Nanobody variants against cytochrome b

The target is cytochrome b from the Rhizobium/Agrobacterium group, possibly a single domain of it.

Target sequence: METVVYGFQISPDFDDEFVFAATQERCQEECVQHRNDILTSSDQYGAHNPLGAMAIYRFTLKSLSTNELLTVLNDEHLDLLKNAVVERKLVAVVAE

Starting nanobody, numbered sequentially along the chain: EVQLVESGGGLVQPGGSLRLSCAASGSISILKIMAWYRQAPGKGRELVAGIMRRGSILYADSVKGRFTISRDNAKNTLYLQMNSLRPEDTAVYYCAFFGIGPESRSLKVYWGQGTLVTVSS

The two are predicted to dock like this:
């Protein structure tokens, strides 16, 4: 059985760092809020240094065995993206 | 709450070296990604190097092989060793910490005030 989650880039500069949500709508809402938090907590972004667009992907995950799940839960350095994702599909871009 | 202070910038000749430090203070219990950015006069801010949540390291192509990013978690300090410096490395260097709060899914980005690096003969 496949599981689907959605993830937004936490920065336009990082291709493989995401925050995940259960639906695309929730993921987009959280991305928008995250962008707002960045823009309001720092005056470093503006016309001369714009915050770039952040992608939202749909991730299809393989079923994890108990051992695989334990490995993910117990190893801070394990990359879930390398171990469970069978498909990553761009579904939206958030810019402003 | 979280304050980042960069240090170690200055004037250096081409081929020289500098080591930047970024000390973090305040409530930083969930800081996941640590990075150095730079901004040259008249240009946008660009990523120089970063340490990702799982410990992998990313370098911009323009600095790969010359710069080394590292961190000391006990001191909450991020470092950038810059070797073989070139005039095009002249910029204000900023550290940035990306954190996820324990009670929020919202990410926060904390920026330092910047430290100037000038590479000039």
């Amino acid at each position: 059985m496949e599981t689907v989650v959605y993830g937004f880039q936490i920065s336009p500069d990082f291709d493989d760092e995401f925050v995940f949500a259960a639906t695309q709508e929730r993921c987009q809402e959280e991305c928008v809020q995250h962008r707002n938090d960045i823009l309001t907590s720092s005056d470093q972004y503006g016309a001369h240094n714009p915050l770039g667009a952040m992608a939202i992907y749909r991730f299809t995950l393989k079923s994890l065995s108990t051992n695989e799940l334990l490995t993910v839960l117990n190893d801070e350095h394990l990359d879930l993206l390398k171990n469970a994702v069978v498909e990553r599909k761009l579904v939206a871009v958030v810019a402003e | 709450e979280v304050q980042l202070v960069e240090s170690g910038g200055g004037l250096v000749q081409p081929g020289g070296s500098l080591r930047l430090s970024c000390a973090a203070s305040g409530s930083i219990s969930i800081l996941k990604i640590m990075a150095w950015y730079r901004q040259a006069p008249g240009k946008g801010r660009e990523l120089v190097a970063g340490i990702m949540r799982r410990g992998s390291i990313l370098y911009a192509d323009s600095v790969k092989g010359r710069f080394t990013i590292s961190r000391d978690n006990a001191k909450n300090t991020l470092y950038l060793q810059m070797n073989s410096l070139r005039p095009e490395d002249t910029a204000v260097y900023y550290c940035a910490f990306f954190g996820i709060g324990p009670e929020s899914r919202s990410l926060k980005v904390y920026w330092g005030q910047g430290t100037l690096v000038t590479v000039s003969s």

All structures and binding effects described here are computed, and none has been measured.

1. R53F/R54D/R105E/K108R ranks worse than the starting design, which stays the parent. In the parent's CDR2, Arg53 forms a salt bridge with target Glu17 and Arg54 hydrogen-bonds to the backbone of target Glu76 and Leu78. The variant cannot be placed reliably, so its contacts are unknown, but removing positive charge beside an acidic patch is a plausible cost.

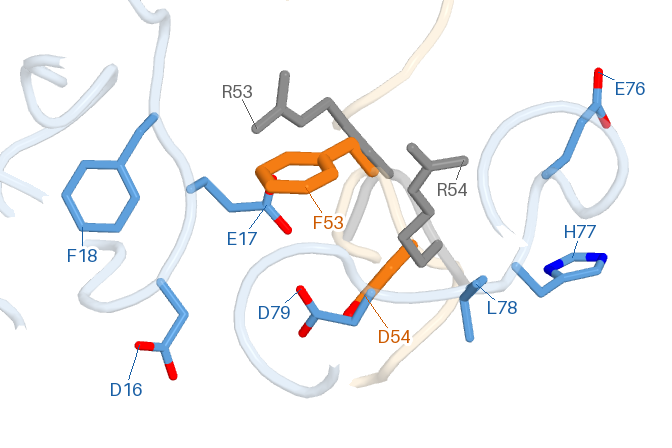
R53F/R54D laid onto the parent's pose near target Glu17, Glu76 and Leu78, with old side chains gray, new ones orange and target residues blue. In every panel, a dashed line is a polar contact in that particular model; the text follows the consensus of the predictions, so the two can differ.

2. With F98W/S106R, predicted binding is much stronger, and this becomes the parent. In CDR3, Phe98 lay against target Ser11 and Phe14. Trp98 contacts target Ile10 and Ser11 and hydrogen-bonds to the Ile10 backbone and His34, while Arg106 rests on target Gln33, which Ser106 only grazed. A larger ring that can donate a hydrogen bond probably suits this site, though neither replacement is tested alone.

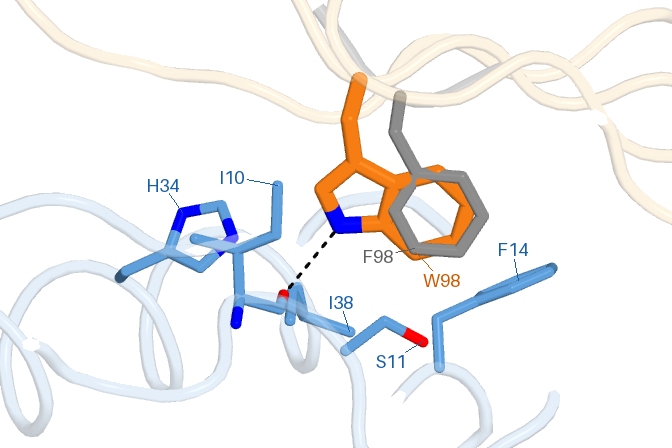
F98W beside target Ile10, Ser11, Phe14 and His34.

3. Predicted affinity falls sharply for R54P/S56K/W98Y/R106A. Pro54 gives up the salt bridges that the parent's Arg54 makes with target Glu17 and Asp79. Tyr98 hydrogen-bonds to target Ser11 instead of Ile10 and His34, and Ala106 loses target Gln33. New salt bridges from Lys56 and Arg53 to target Asp16 and Glu17, respectively, apparently do not compensate.

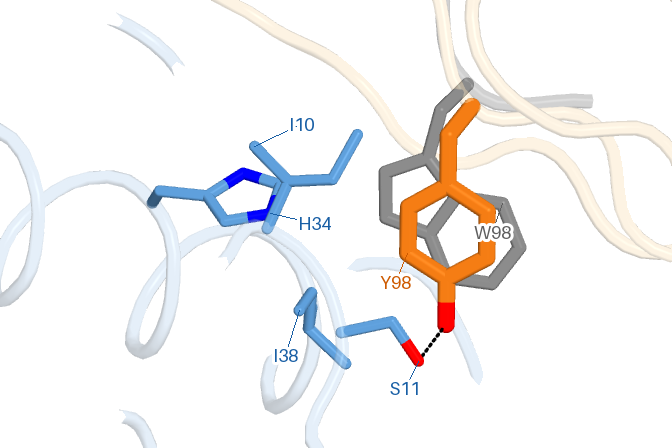
W98Y among target Ile10, Ser11 and His34.

4. I33L/R54H/R106H/L107N ranks worse. In CDR1, Ile33 touches target Ile10, Phe14 and Glu17, whereas Leu33 keeps only Phe14, suggesting that shape matters as well as hydrophobicity. His54 still meets target Asp79 but forms no salt bridge. His106 and Asn107 preserve most of their predecessors' contacts.

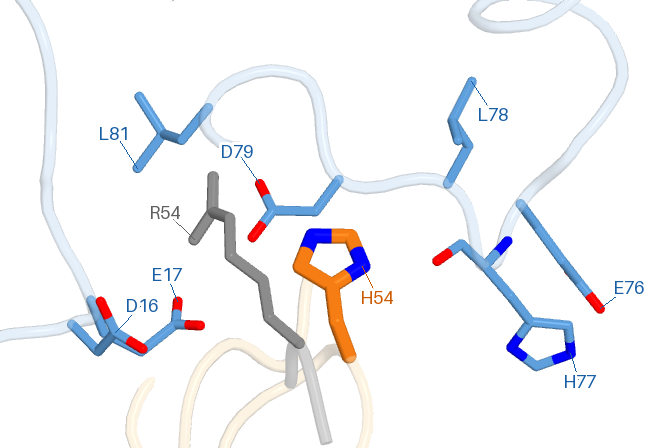
R54H near target Glu17, Asp79 and Leu81.

5. G50D/R53K/R54Q/R106K makes predicted binding much weaker. No trustworthy pose emerges, so any explanation rests on the parent. There, CDR2's Gly50 sits just beside target Phe14, an unpromising place for a carboxylate. Gln54 also lacks the charge that Arg54 offers to target Glu17 and Asp79.

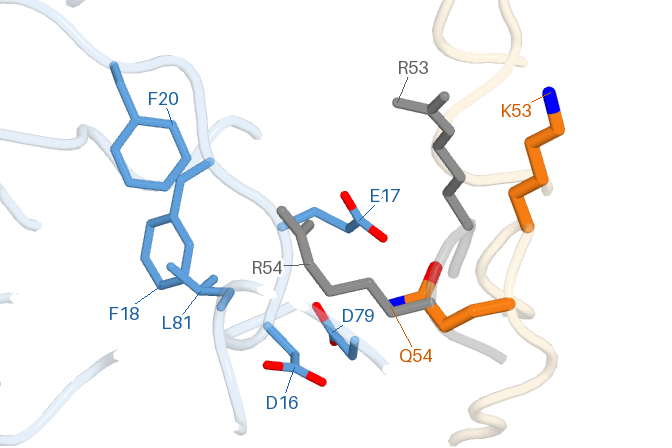
R54Q/R53K laid onto the parent's pose near target Asp16, Glu17 and Asp79.

6. K32L/G50S/R54K/S56V ranks far worse. The pose shifts, and CDR1's Leu32 keeps target Ile10 but loses Lys32's contact with Val19 and its hydrogen bond to the Phe18 backbone. Lys54 makes no salt bridge. Ser50 now presses against target Phe14 while the binder's Ala35 loses it, so even a small side chain at 50 may disturb the fit.

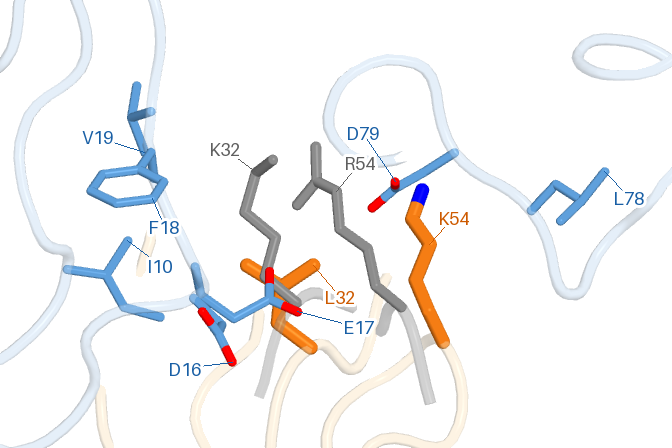
R54K/K32L with target Ile10, Glu17, Phe18, Val19 and Asp79.

7. For K32M/I33T/R53M/L107D, predicted affinity drops steeply. The modelled complex is too uncertain to read. In the parent, Lys32, Ile33 and CDR3's Leu107 all touch target Ile10, so polar Thr33 and charged Asp107 may spoil a shared hydrophobic contact.

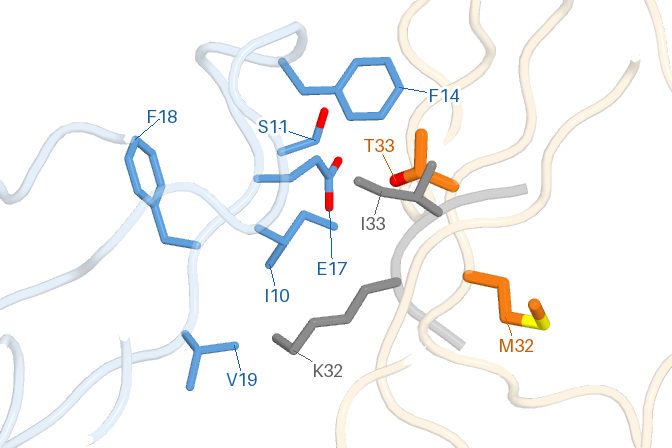
I33T/K32M laid onto the parent's pose near target Ile10, Phe14, Glu17 and Val19.

8. Predicted binding is weaker with K32V/R54K/S56N/R106I. This time Lys54 keeps the salt bridge to target Asp79, though not Arg54's contacts with Glu17 and Leu81. Val32 cannot hydrogen-bond to the target's Phe18 backbone, and Ile106 leaves target Gln33. These losses seem to outweigh a new hydrogen bond from Asn56 to target Asp16.

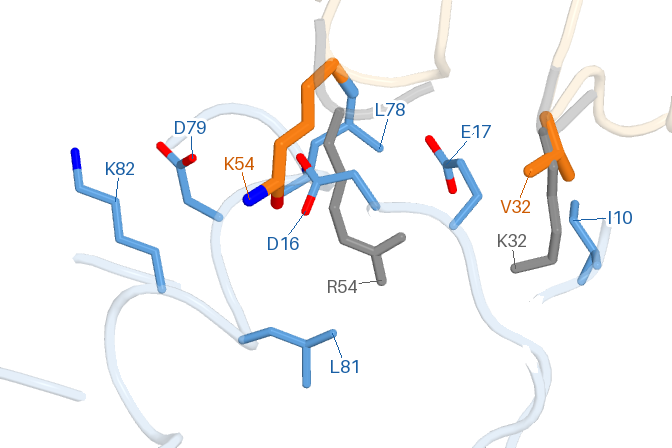
R54K/K32V near target Ile10, Glu17, Asp79 and Leu81.

9. I33Y/G50V/L107P/K108S ranks much worse, and its placement is unreliable. Judging from the parent, Tyr33 and Val50 both add bulk around target Phe14 and may crowd it. Proline also restricts the backbone at 107, where the parent hydrogen-bonds to target His34.

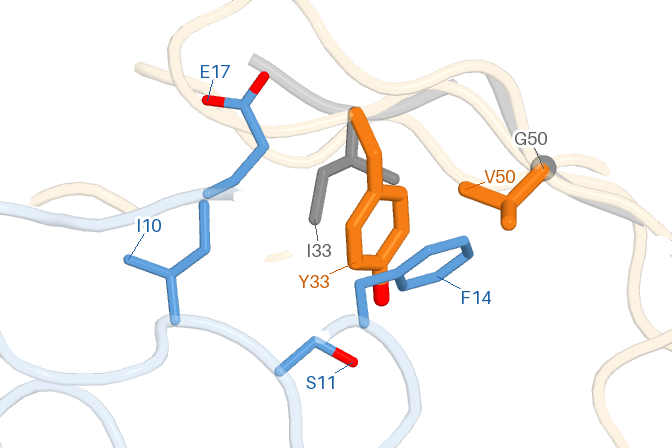
I33Y/G50V laid onto the parent's pose beside target Ile10, Phe14 and Glu17.

10. A35L/G50E/S56D/R106T brings a large fall in predicted affinity. Again there is no dependable pose. The parent's Ala35 and Gly50 both border target Phe14, where larger residues may not fit. Glu50 and Asp56 would also bring negative charge toward the target loop carrying Asp13 and Asp16.

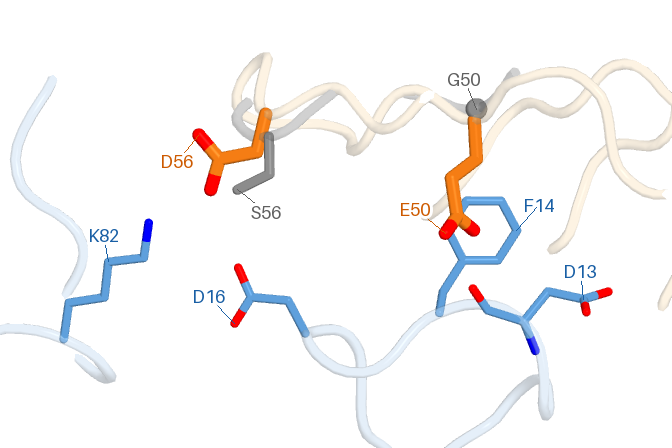
G50E/S56D laid onto the parent's pose near target Asp13, Phe14 and Asp16.

11. With I33G/G50Y/L58T/R106V, predicted binding is far weaker. Tyr50 does reach target Phe14, but Gly33, Thr58 and the unchanged Ala35 all lose contact with it, and Val106 only skims target Gln33. An added aromatic ring appears to be a poor substitute for the original side chains around Phe14.

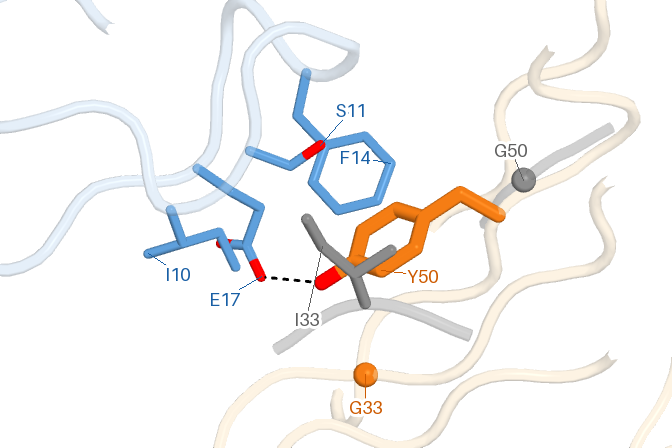
I33G/G50Y with target Ile10, Phe14 and Glu17.

12. R53S/S56V/L58K/K108F ranks better and takes over as the parent. CDR3's Lys108 only brushed target His34, whereas Phe108 lies along the target helix at Asp37, Ile38 and Ser41. Ser53 keeps the backbone hydrogen bond to target Glu17 and adds a side-chain bond. Lys58 retains target Phe14 and bonds to the Asp13 backbone, while Val56 stays marginal. Broader helix coverage and added polar contacts could both contribute, despite Trp98 losing its bond to target His34.

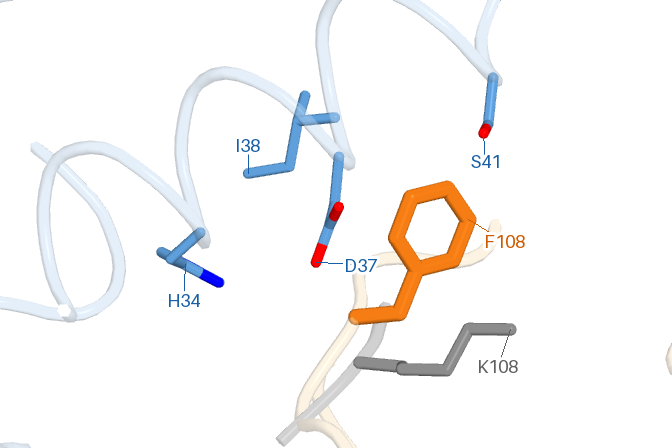
K108F beside target His34, Asp37, Ile38 and Ser41.

13. Predicted affinity falls a long way for I33Y/G50M/R54Y/L107H. The nanobody adopts a different pose, with Tyr33 at target Ile10 and His34 instead of Phe14 and Glu17, and Met50 against Ile10. Tyr54 trades salt bridges to target Asp16 and Asp79 for a hydrogen bond to Glu17, and His107 loses its backbone bond to target His34. Crowding near Phe14 may drive the move.

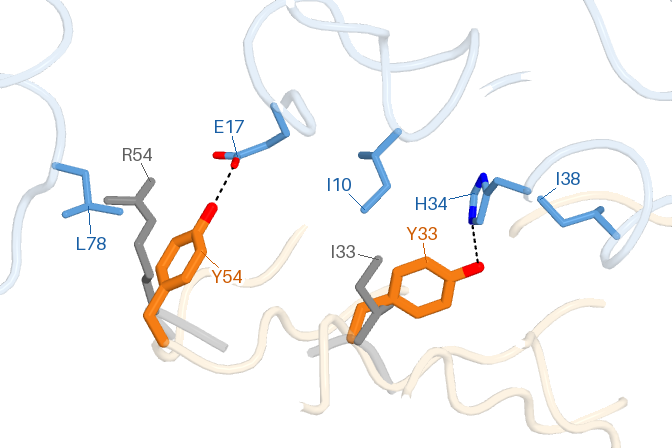
R54Y/I33Y near target Ile10, Glu17 and His34, with the parent laid onto the new pose.

14. R54G/W98F/L107V/V109L ranks about level with the parent, which is kept. Gly54 loses the salt bridges, and Phe98 loses the hydrogen bond to the target's Ile10 backbone. Meanwhile Val107 touches target Phe8, Ile10, Val19 and His34, and Leu109, like Val109, meets Ile38. Nonpolar gains may offset polar losses, but evidently neither Arg54 nor Trp98 is indispensable in this combination.

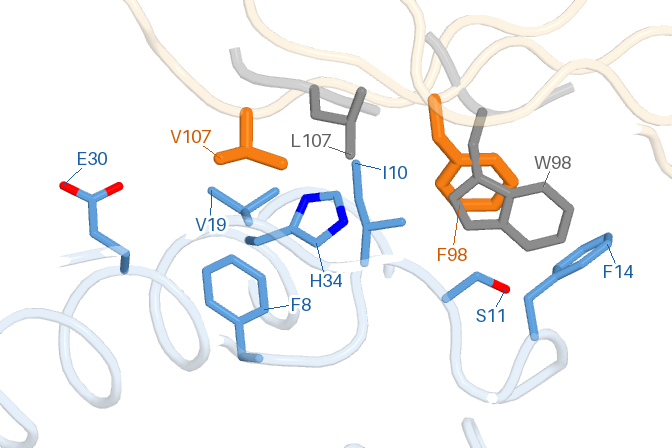
L107V/W98F among target Phe8, Ile10, Ser11, Val19 and His34.

15. Predicted affinity rises with K32R/M52T/L107V/V109L, making it the new parent. Arg32 keeps Lys32's contacts and adds a salt bridge to target Glu17 and a hydrogen bond to the Phe18 backbone. Thr52 keeps Met52's contacts and hydrogen-bonds to target Asp16. Val107 sits against target His34, and Leu109 spans Ile38 and Tyr45. Both hydrogen-bond donors suit the acidic surface, although the gain cannot be assigned to any one replacement.

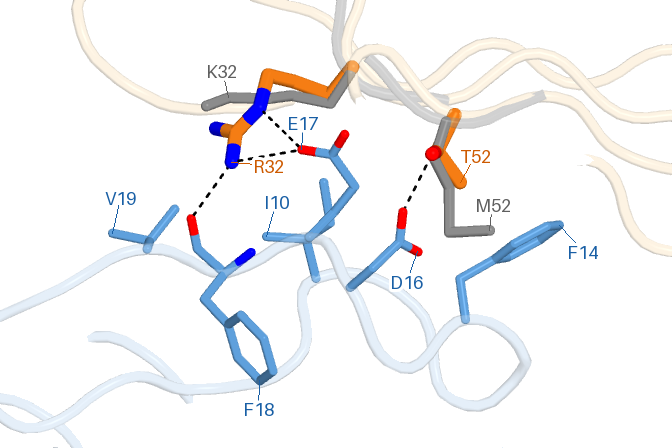
M52T/K32R near target Phe14, Asp16, Glu17 and Phe18.

16. T52S/R54G/G101S/S104I ranks worse. Ser52 keeps the hydrogen bond to target Asp16 but loses Phe14. Gly54 gives up Arg54's salt bridge to target Asp79 and its contacts with Asp16 and Leu81. CDR3 positions 101 and 104 make no lasting target contact before or after, so the CDR2 losses are the likelier cause.

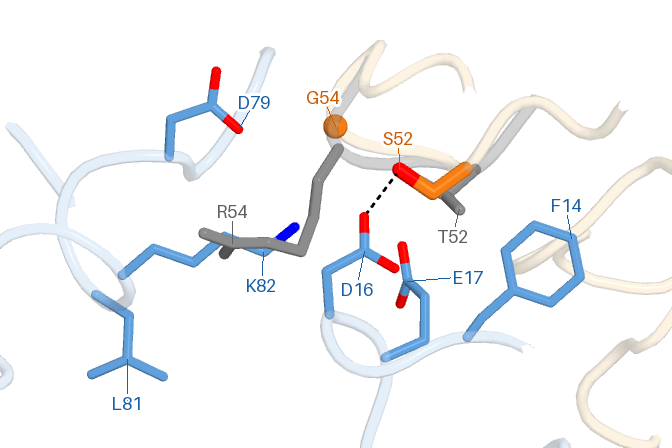
R54G/T52S near target Phe14, Asp16, Glu17, Asp79 and Leu81.

The best design is variant 15, which carries the replacements from variants 2, 12 and 15 and ranks far better than the start: EVQLVESGGGLVQPGGSLRLSCAASGSISILRIMAWYRQAPGKGRELVAGITSRGVIKYADSVKGRFTISRDNAKNTLYLQMNSLRPEDTAVYYCAFWGIGPESRRVFLYWGQGTLVTVSS

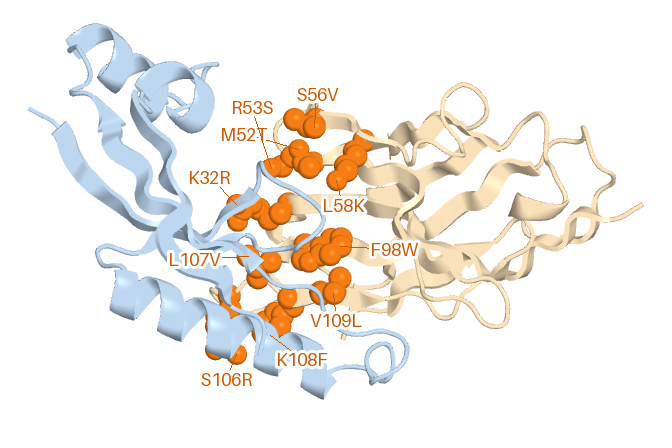
The final complex, with the target pale blue, the nanobody pale orange and side chains that differ from the start as orange spheres.

Around target Ile10 and Phe14, the predictions favor a close hydrophobic fit from the binder's Ile33 and Trp98, with small residues at 35 and 50. Every variant that replaces Gly50 ranks far worse, and every one that replaces Ile33 also loses ground, though always alongside other replacements.

Facing target Asp13, Asp16, Glu17 and Asp79, they favor positive charge and hydrogen-bond donors: Arg32, Thr52, Ser53, Arg54 and Lys58. Arg54 looks useful, although one combination does as well without it.

Along target His34 to Tyr45, they favor nonpolar Val107, Phe108 and Leu109, with Arg106 pairing with target Asp37. The unchanged framework completes the interface, with Tyr37 at target Asp13 and Arg45 and Trp111 at target Gln44.

The predictions argue against bulk at 33, 35 or 50, acidic residues in CDR2, and polar residues or proline at 107.